# Design review: a minibinder for an archaeal phosphotransferase-domain protein

The binder covers a largely hydrophobic surface, bordered by charged residues, that spans strands, loops and helices of an aminoglycoside phosphotransferase domain-containing protein from a Candidatus Heimdallarchaeota archaeon. Its 86 residues form three helices and a C-terminal tail. All structures and mutation effects are inferred from computed models, not measured.

Target sequence: MFNITRKEMKYQLKEFFKVKYRGAGGIRISAIQEVLSSWEIAMFSFNLKCKYKRESYDLHFYIRFYLTRDGIERAQNDFPAFEKFKLLKFKIPKIPVVRYVEGVNDYFPFPFLIIEYYPTISLLELLKDSKIEEKKEFKDLLARLDLIRDNE

Starting binder: DLKEEVDEIEEEIDEEFEEFENDPSETDEVIDFGIAAESYLMDLIKEAIKEGASDKLILFLIEILIRTAIFFYRNFGFKFPGVLIQ

Predicted structure:
């Protein structure tokens, strides 16, 4: 059912953000990665880089496509309620946020949400400076977790 | 402090999983919780490294993150984009 290529997705996302981020220059979409595929929903992560008022931005998003006939209603009515997770009584410096909701649109044949989220680098990149990834204990951890992954 | 926060995250992941088993129509909400959990756990590890936490604590946090990533991938097909679980 889902048939949007990475090339087309990159093009349309760039066109979308040119409209939404008027005044920003150098809009570049990269790192498009499929993170969920089902008959009801397809999700991808991607990065956006741009410049605005002489500052560089590197932003991270999910796009969630609704693939079923009721997709417009789902996109408009089934907002992720990320703020309810604040009630976990812990300090979250940045909570994911729905930035855009698009029903019938000129960019994609599906309704979609755009969600900003905040891991800015991968786990391995995060660990490089700490040298944790060189330690025996880390390698032992990964070996244990590979056993869990393989047996389940 | 950090350990207590991680323990609370684990409990909430378990609670969301139990709710999903009892009411699968809430699949979107479980995925949304996964998005929030990844963001929170990654930031927790980043802050622990920045604050000079012990390797033992940092490794504990990494284990929780990866187990959570495996859980969401196996049960819902949702892949944490910042975590290598392949």
């Amino acid at each position: 059912m889902f048939n949007i290529t990475r090339k087309e997705m990159k093009y349309q996302l760039k066109e979308f953000f040119k409209v939404k981020y008027r005044g920003a220059g150098g809009i570049r979409i990269s790192a498009i990665q499929e993170v969920l595929s089902s008959w009801e929903i397809a999700m991808f992560s991607f990065n956006l880089k741009c410049k605005y008022k002489r500052e560089s931005y590197d932003l991270h998003f999910y796009i969630r496509f609704y693939l079923t006939r009721d997709g417009i209603e789902r996109a408009q009515n089934d907002f992720p309620a990320f703020e309810k997770f604040k009630l976990l009584k812990f300090k979250i410096p940045k909570i994911p946020v729905v930035r855009y909701v698009e029903g019938v649109n000129d960019y994609f044949p599906f309704p979609f949400l755009i969600i900003e989220y905040y891991p800015t680098i991968s786990l391995l990149e995060l660990l490089k400076d700490s040298k944790i990834e060189e330690k025996k204990e880390f390698k032992d951890l990964l070996a244990r977790l590979d056993l869990i992954r393989d047996n389940e | 402090d950090l350990k207590e926060e991680v323990d609370e995250i684990e409990e909430e992941i378990d609670e969301e999983f139990e709710e999903f088993e009892n009411d699968p129509s809430e699949t979107d909400e479980v995925i949304d919780f996964g998005i929030a959990a990844e963001s929170y756990l990654m930031d927790l590890i980043k802050e622990a490294i920045k604050e000079g936490a012990s390797d033992k604590l940092i490794l504990f946090l990494i284990e929780i993150l990866i187990r959570t990533a495996i859980f969401f991938y196996r049960n819902f097909g949702f892949k944490f984009p910042g975590v290598l679980i392949q």

Each design mutates the template, meaning the best design so far. Residues belong to the binder unless introduced as the target's.

## 1. p.Ser25Lys, p.Asp28His, p.Lys79Arg, p.Ile85Phe

Asp28 in helix 2 pairs with target Arg74 but lies near like-charged target Asp78. In the tail, Lys79 and Ile85 make backbone hydrogen bonds to target Val35 and Arg149, respectively. Loop residue Ser25 has no stable partner.

In silico, these mutations should raise affinity, and they are carried forward. His28 hydrogen-bonds to target Asp78, and Phe85 adds packing against target Leu124 and Leu142. Reduced repulsion and extra hydrophobic burial may both contribute.

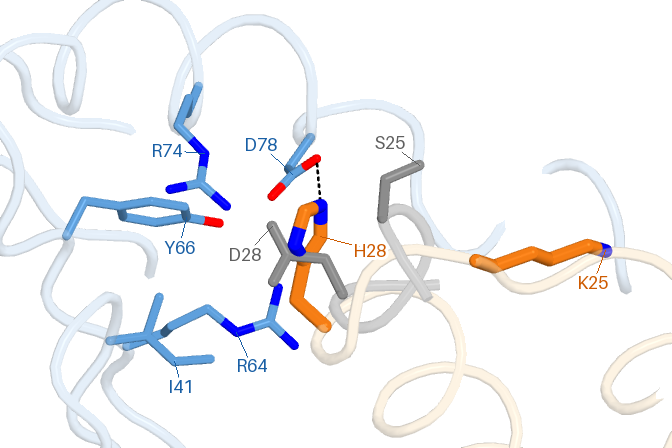
Mutations p.Asp28His and p.Ser25Lys, with old side chains gray, new ones orange, and target residues including Arg74 and Asp78 blue. In every panel, a dashed line is a polar contact in that particular model; the text goes by what most predictions agree on, which may be fewer bonds.

## 2. p.Ile62Lys, p.Glu63Lys, p.Leu65Ile

In helix 3, Ile62 nestles among target Leu123, Leu127, Phe138 and Leu141. Glu63 pairs with target Arg144, and Leu65 touches target Leu123.

This design is predicted to fall far short of the template. No reliable pose emerges, but a charge in the hydrophobic cluster and a reversed salt-bridge partner are plausible causes.

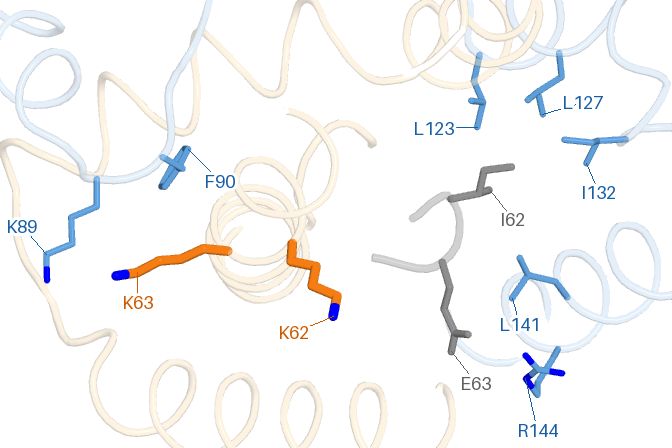
Mutations p.Ile62Lys and p.Glu63Lys, overlaid on the template's pose near target Leu123, Leu141 and Arg144.

## 3. p.Phe33Asp, p.Glu63Gln, p.Ile66Thr, p.Ile70Asp

Phe33 in helix 2 rests on target Phe85. Along helix 3, Glu63 pairs with target Arg144, Ile66 grazes nearby target leucines, and Ile70 meets target Ile148.

For this variant, predicted affinity declines sharply. The binder cannot be placed reliably, perhaps because the aspartates are costly to bury against nonpolar surfaces.

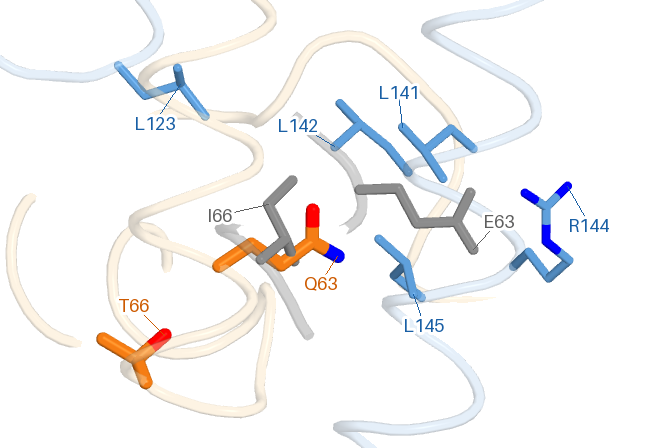
Mutations p.Ile66Thr and p.Glu63Gln, overlaid on the template's pose near target Arg144 and Leu145.

## 4. p.Glu38Asp, p.Ile70Trp, p.Arg74Leu, p.Phe78Gly

Phe78 in the tail covers target Val35, Leu36, Met43 and Tyr62, while Ile70 meets target Ile148. Glu38 in helix 2 and Arg74 in helix 3 make only glancing contacts.

Modelled binding deteriorates greatly versus the template. The pose is uncertain, though losing the tail's aromatic anchor is a likely contributor.

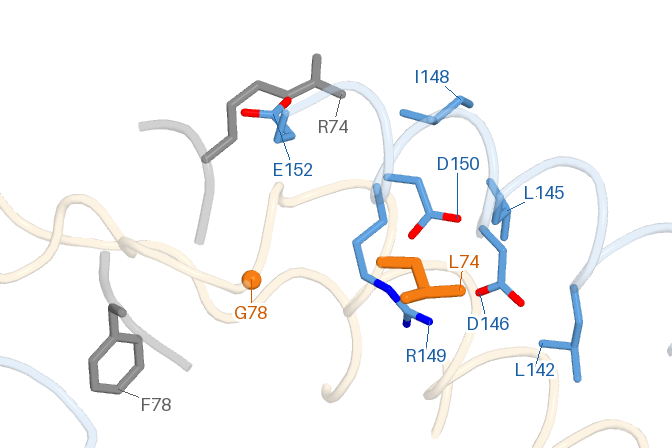
Mutations p.Phe78Gly and p.Arg74Leu, overlaid on the template's pose with target Ile148, Arg149 and Glu152.

## 5. p.His28Tyr, p.Asp43Leu, p.Phe85Asp

In helix 2, His28 bonds to target Asp78 and Asp43 touches target Pro93. The tail's Phe85 lies against target Leu124 and Leu142.

Together, the mutations are expected to disfavor binding. Tyr28 and Leu43 reach target Ile41 and Tyr118, respectively, but Asp85 finds no lasting partner. The lost hydrogen bonds and tail packing may outweigh these gains.

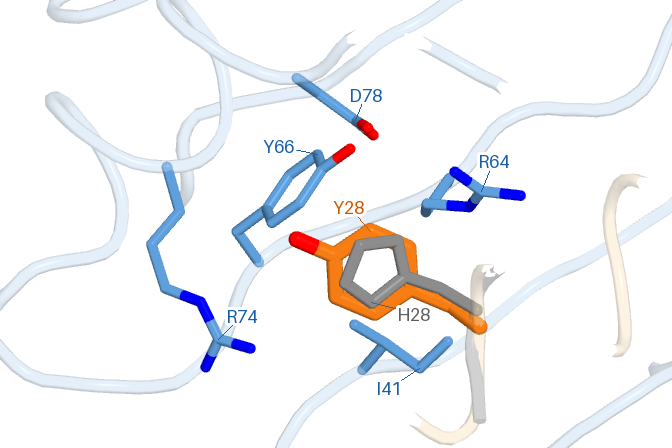
Mutation p.His28Tyr with target Ile41 and Asp78.

## 6. p.Glu12Leu, p.Tyr40Ile, p.Ile49Leu

Glu12 in helix 1 touches target Phe90. In helix 2, Tyr40 meets target Phe90 and Ile92, while Ile49 brushes target Leu126 and Leu127.

In silico, this set should raise affinity, and it becomes the template. Leu12 and Ile40 converge on target Phe85, and Leu49 settles against both target leucines. Better hydrophobic coverage probably helps, although no single mutation can be credited.

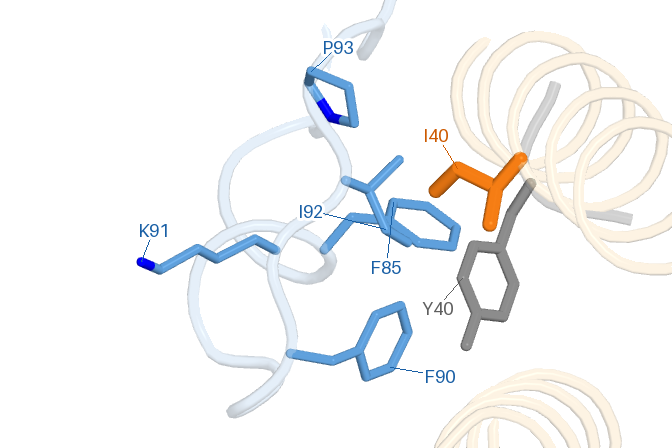
Mutation p.Tyr40Ile with target Phe85, Phe90 and Ile92.

## 7. p.Gly34Ala, p.Ile35Leu, p.Arg74Lys, p.Arg79Lys

In helix 2, Gly34 has no stable partner, while Ile35 fits against target Tyr62, Phe82 and Pro96. Arg74 touches target Ile148, and Arg79 bonds to target Val35 and Glu152.

This binder roughly matches the template in predicted binding and is not carried forward. Leu35 retains only target Tyr62, and Lys79 keeps the salt bridge. The contacts do not explain why thinner packing costs so little.

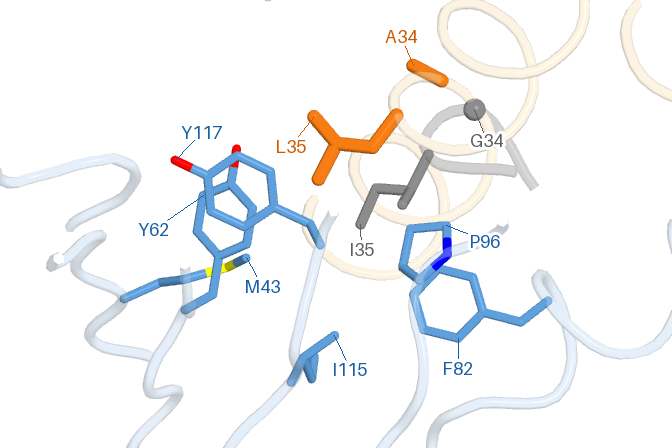
Mutations p.Ile35Leu and p.Gly34Ala with target Tyr62, Phe82 and Pro96.

## 8. p.Glu8Arg, p.Glu19Phe, p.Asp32Pro, p.Pro81Asn

In helix 1, Glu8 touches target Phe90 and Glu19 pairs with target Lys84. Asp32 in helix 2 pairs with target Arg64, and the tail's Pro81 sits against target Ser45, Tyr62 and Tyr117.

For this variant, computed affinity declines. Both salt bridges disappear, and Asn81 trades packing for a hydrogen bond to the backbone of target Thr120. Pro32 may also strain its helix.

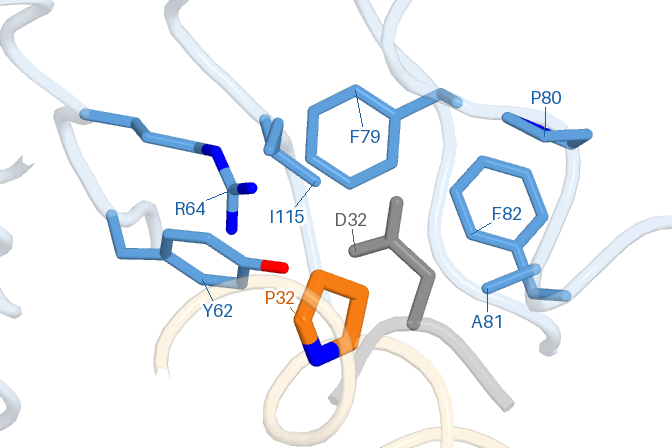
Mutation p.Asp32Pro with target Arg64, Pro80 and Phe82.

## 9. p.Glu26Arg, p.Ser39Lys, p.Ile62Leu, p.Tyr73Trp

Loop residue Glu26 pairs with target Arg74, and Ser39 in helix 2 touches target Pro96. In helix 3, Ile62 fills the hydrophobic cluster and Tyr73 meets target Ile148 and Glu152.

Predicted binding deteriorates versus the template. Arg26 approaches target Lys84, suggesting repulsion, and Leu62 loses target Leu141, suggesting a poorer fit. Lys39 shifts to target Tyr118, while Trp73 keeps the old partners.

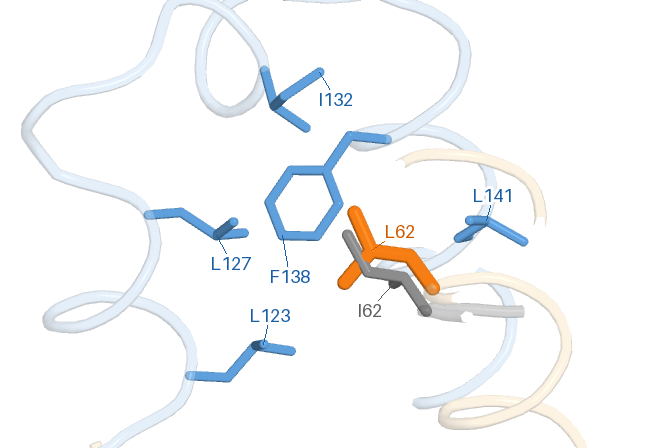
Mutation p.Ile62Leu with target Leu123, Phe138 and Leu141.

## 10. p.His28Gln, p.Ile35Trp, p.Leu65Tyr, p.Gly77Glu

His28 bonds to target Arg74 and Asp78, Ile35 meets target Tyr62, Phe82 and Pro96, and Leu65 touches target Leu123. Gly77 in the tail skims target Val35 and Leu36.

These changes are predicted to disfavor binding. Gln28 loses both hydrogen bonds, and Trp35 lies against target Tyr62 and Tyr117, possibly too bulky for the original niche.

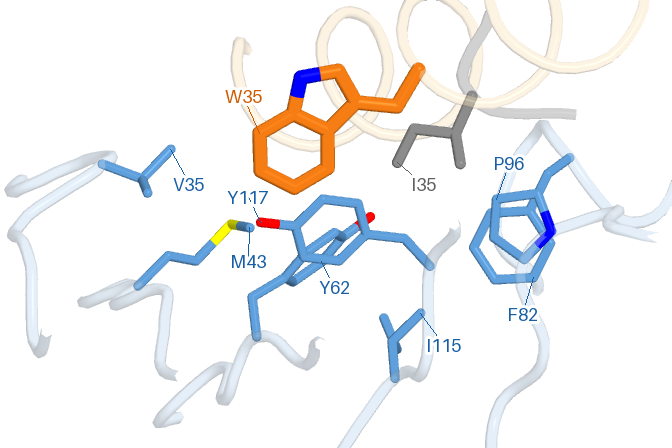
Mutation p.Ile35Trp with target Tyr62, Phe82 and Tyr117.

## 11. p.Glu26Pro, p.Ala36Leu, p.Arg74Met

Ala36 in helix 2 touches target Phe82 and Phe85. Glu26 pairs with target Arg74, while the binder's own Arg74 leans on target Ile148.

In silico, the combination should raise affinity, and it becomes the template. Leu36 reaches target Phe85, Leu87 and Leu88, whereas Pro26 and Met74 make no lasting contacts. Fuller packing is a plausible reason, though proline could also stiffen the loop.

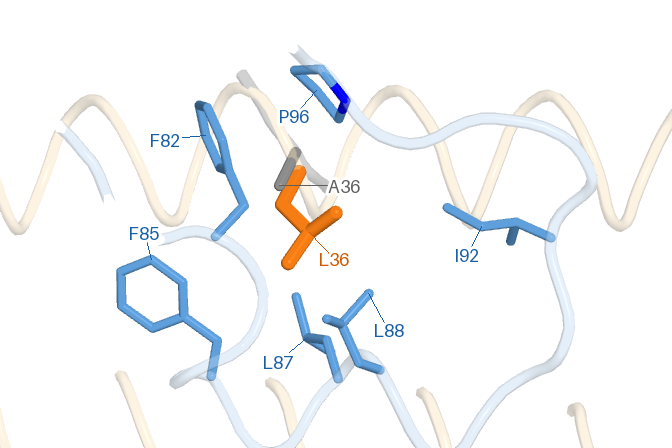
Mutation p.Ala36Leu with target Phe85, Leu87 and Leu88.

## 12. p.Glu16Met, p.Met42Leu, p.Ile62Gly, p.Glu63Gln

Glu16 in helix 1 grazes target Lys86, and Met42 in helix 2 covers target Pro119 and Leu123. Ile62 meets target Leu123, Leu127 and Phe138, and Glu63 touches target Leu141.

This binder underperforms the template in modelled binding. Leu42 and Gln63 preserve their contacts, but Gly62 has none, so the vacated space and glycine's poor helix propensity are likely causes.

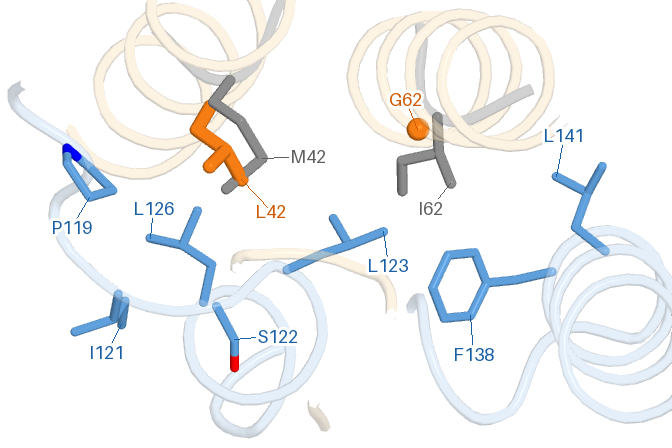
Mutations p.Met42Leu and p.Ile62Gly with target Pro119, Leu123 and Phe138.

## 13. p.Ile31Asn, p.Ser39Asn, p.Met42Ala, p.Leu65Tyr

In helix 2, Ile31 covers target Leu36 and Met43, and Ser39 bonds to the backbone of target Tyr118. Met42 and Leu65 share target Leu123.

Here, predicted affinity drops steeply. Asn31 loses target Met43, and Ala42 scarcely reaches the surface. Asn39 adds a hydrogen bond, apparently too little to offset the lost hydrophobic packing.

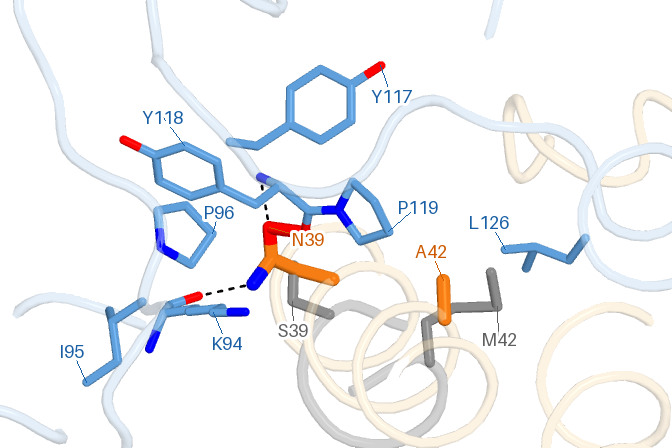
Mutations p.Ser39Asn and p.Met42Ala with target Lys94, Tyr118 and Pro119.

## 14. p.Glu16Val, p.Phe33Trp, p.Leu36Ala

Glu16 brushes target Lys86. Phe33 and Leu36 share target Phe85 and Leu87, with Leu36 also reaching target Leu88.

The mutations are expected to disfavor binding. Trp33 and Ala36 retain only target Phe85, suggesting that coverage of the adjacent leucines matters.

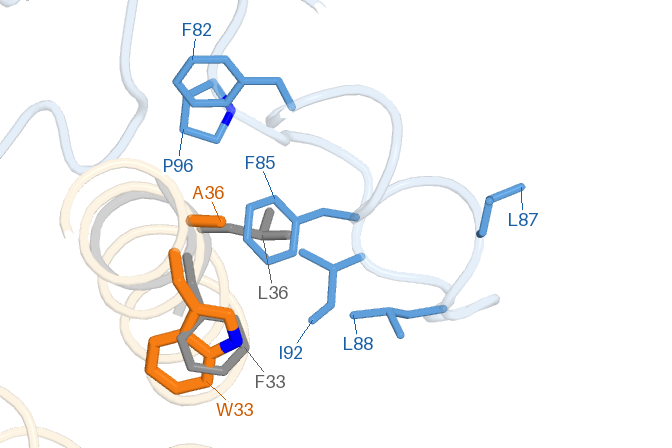
Mutations p.Leu36Ala and p.Phe33Trp with target Phe85, Leu87 and Leu88.

## 15. p.His28Asn, p.Ile40Tyr, p.Leu59Phe

His28 bonds to target Asp78, and Ile40 meets target Leu87, Phe90 and Ile92. Leu59 in helix 3 sits among target Ile132, Lys135, Glu137 and Phe138.

In silico, this set should lower affinity greatly. Asn28 keeps the hydrogen bond, but Tyr40 loses target Leu87 and Phe59 retains only target Glu137. Rigid rings may fit these sites less well than branched side chains.

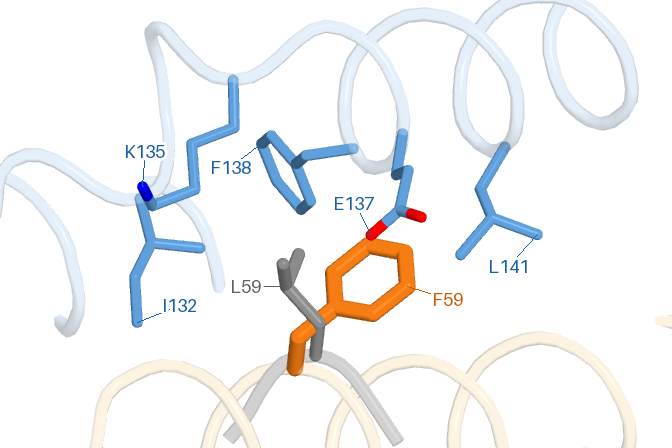
Mutation p.Leu59Phe with target Ile132, Glu137 and Phe138.

## 16. p.Leu36Met, p.Arg79Phe, p.Gln86Leu

Leu36 covers target Phe85, Leu87 and Leu88. Arg79 bonds to target Val35 and Glu152, and the terminal Gln86 touches target Leu124.

This design is predicted to trail the template by a wide margin. Met36 shifts toward target Ile95 and Pro96. Phe79 exchanges both polar links for packing against target Leu145 and Arg149, which may dislodge the tail.

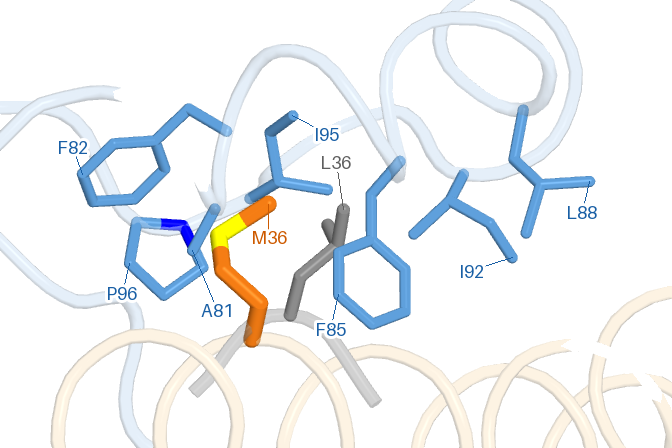
Mutation p.Leu36Met with target Phe85, Ile95 and Pro96.

## 17. p.Asp55Glu, p.Phe78Tyr, p.Arg79Leu

Asp55 in helix 3 pairs with target Lys135. Phe78 covers target Val35, Leu36 and Tyr62, while Arg79 links target Val35 and Glu152.

For this variant, computed affinity declines. Glu55 keeps its salt bridge, and Tyr78 hydrogen-bonds to target Tyr62 but loses target Leu36. Leu79 makes neither polar link, again suggesting a loosened tail.

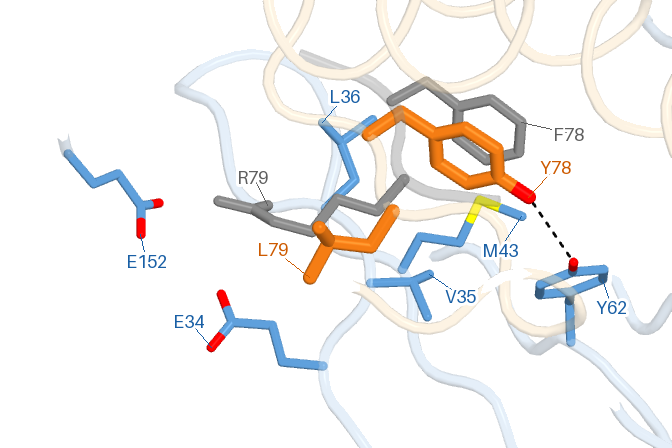
Mutations p.Phe78Tyr and p.Arg79Leu with target Val35, Tyr62 and Glu152.

## The resulting binder and what the target favors

Design 11 is the best overall, with predicted binding far above that of the starting binder. It combines the mutations of designs 1, 6 and 11.

Final sequence: DLKEEVDEIEELIDEEFEEFENDPKPTHEVIDFGILAESILMDLIKEALKEGASDKLILFLIEILIRTAIFFYMNFGFRFPGVLFQ

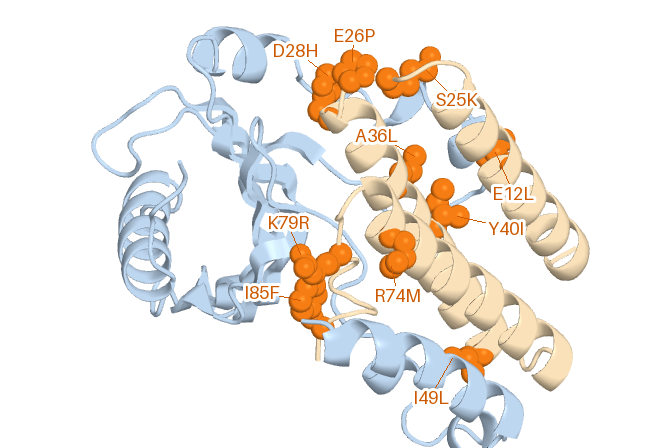
The final complex, with the target pale blue, the binder pale orange, and side chains that differ from the start as orange spheres.

Because mutations come in groups, preferences at single positions remain inferences. The predictions favor broad hydrophobic coverage, with Leu12, Phe33, Leu36 and Ile40 around target Phe85 and Leu87, and Ile31 and Ile35 against the target's strands. Met42, Leu49, Leu59, Ile62 and Leu65 cover the patch around target Leu123, Leu127 and Phe138, and Ile66 and Ile70 extend the packing to target Leu145.

Among polar contacts, they favor a hydrogen-bonding side chain at position 28 for target Asp78 and an acid at 32 for target Arg64. In the tail, they favor phenylalanine at 78 and a basic residue at 79 for target Glu152. They argue against charging or shrinking the hydrophobic anchors, placing aromatic rings at 35, 40, 59 or 65, and making position 79 nonpolar.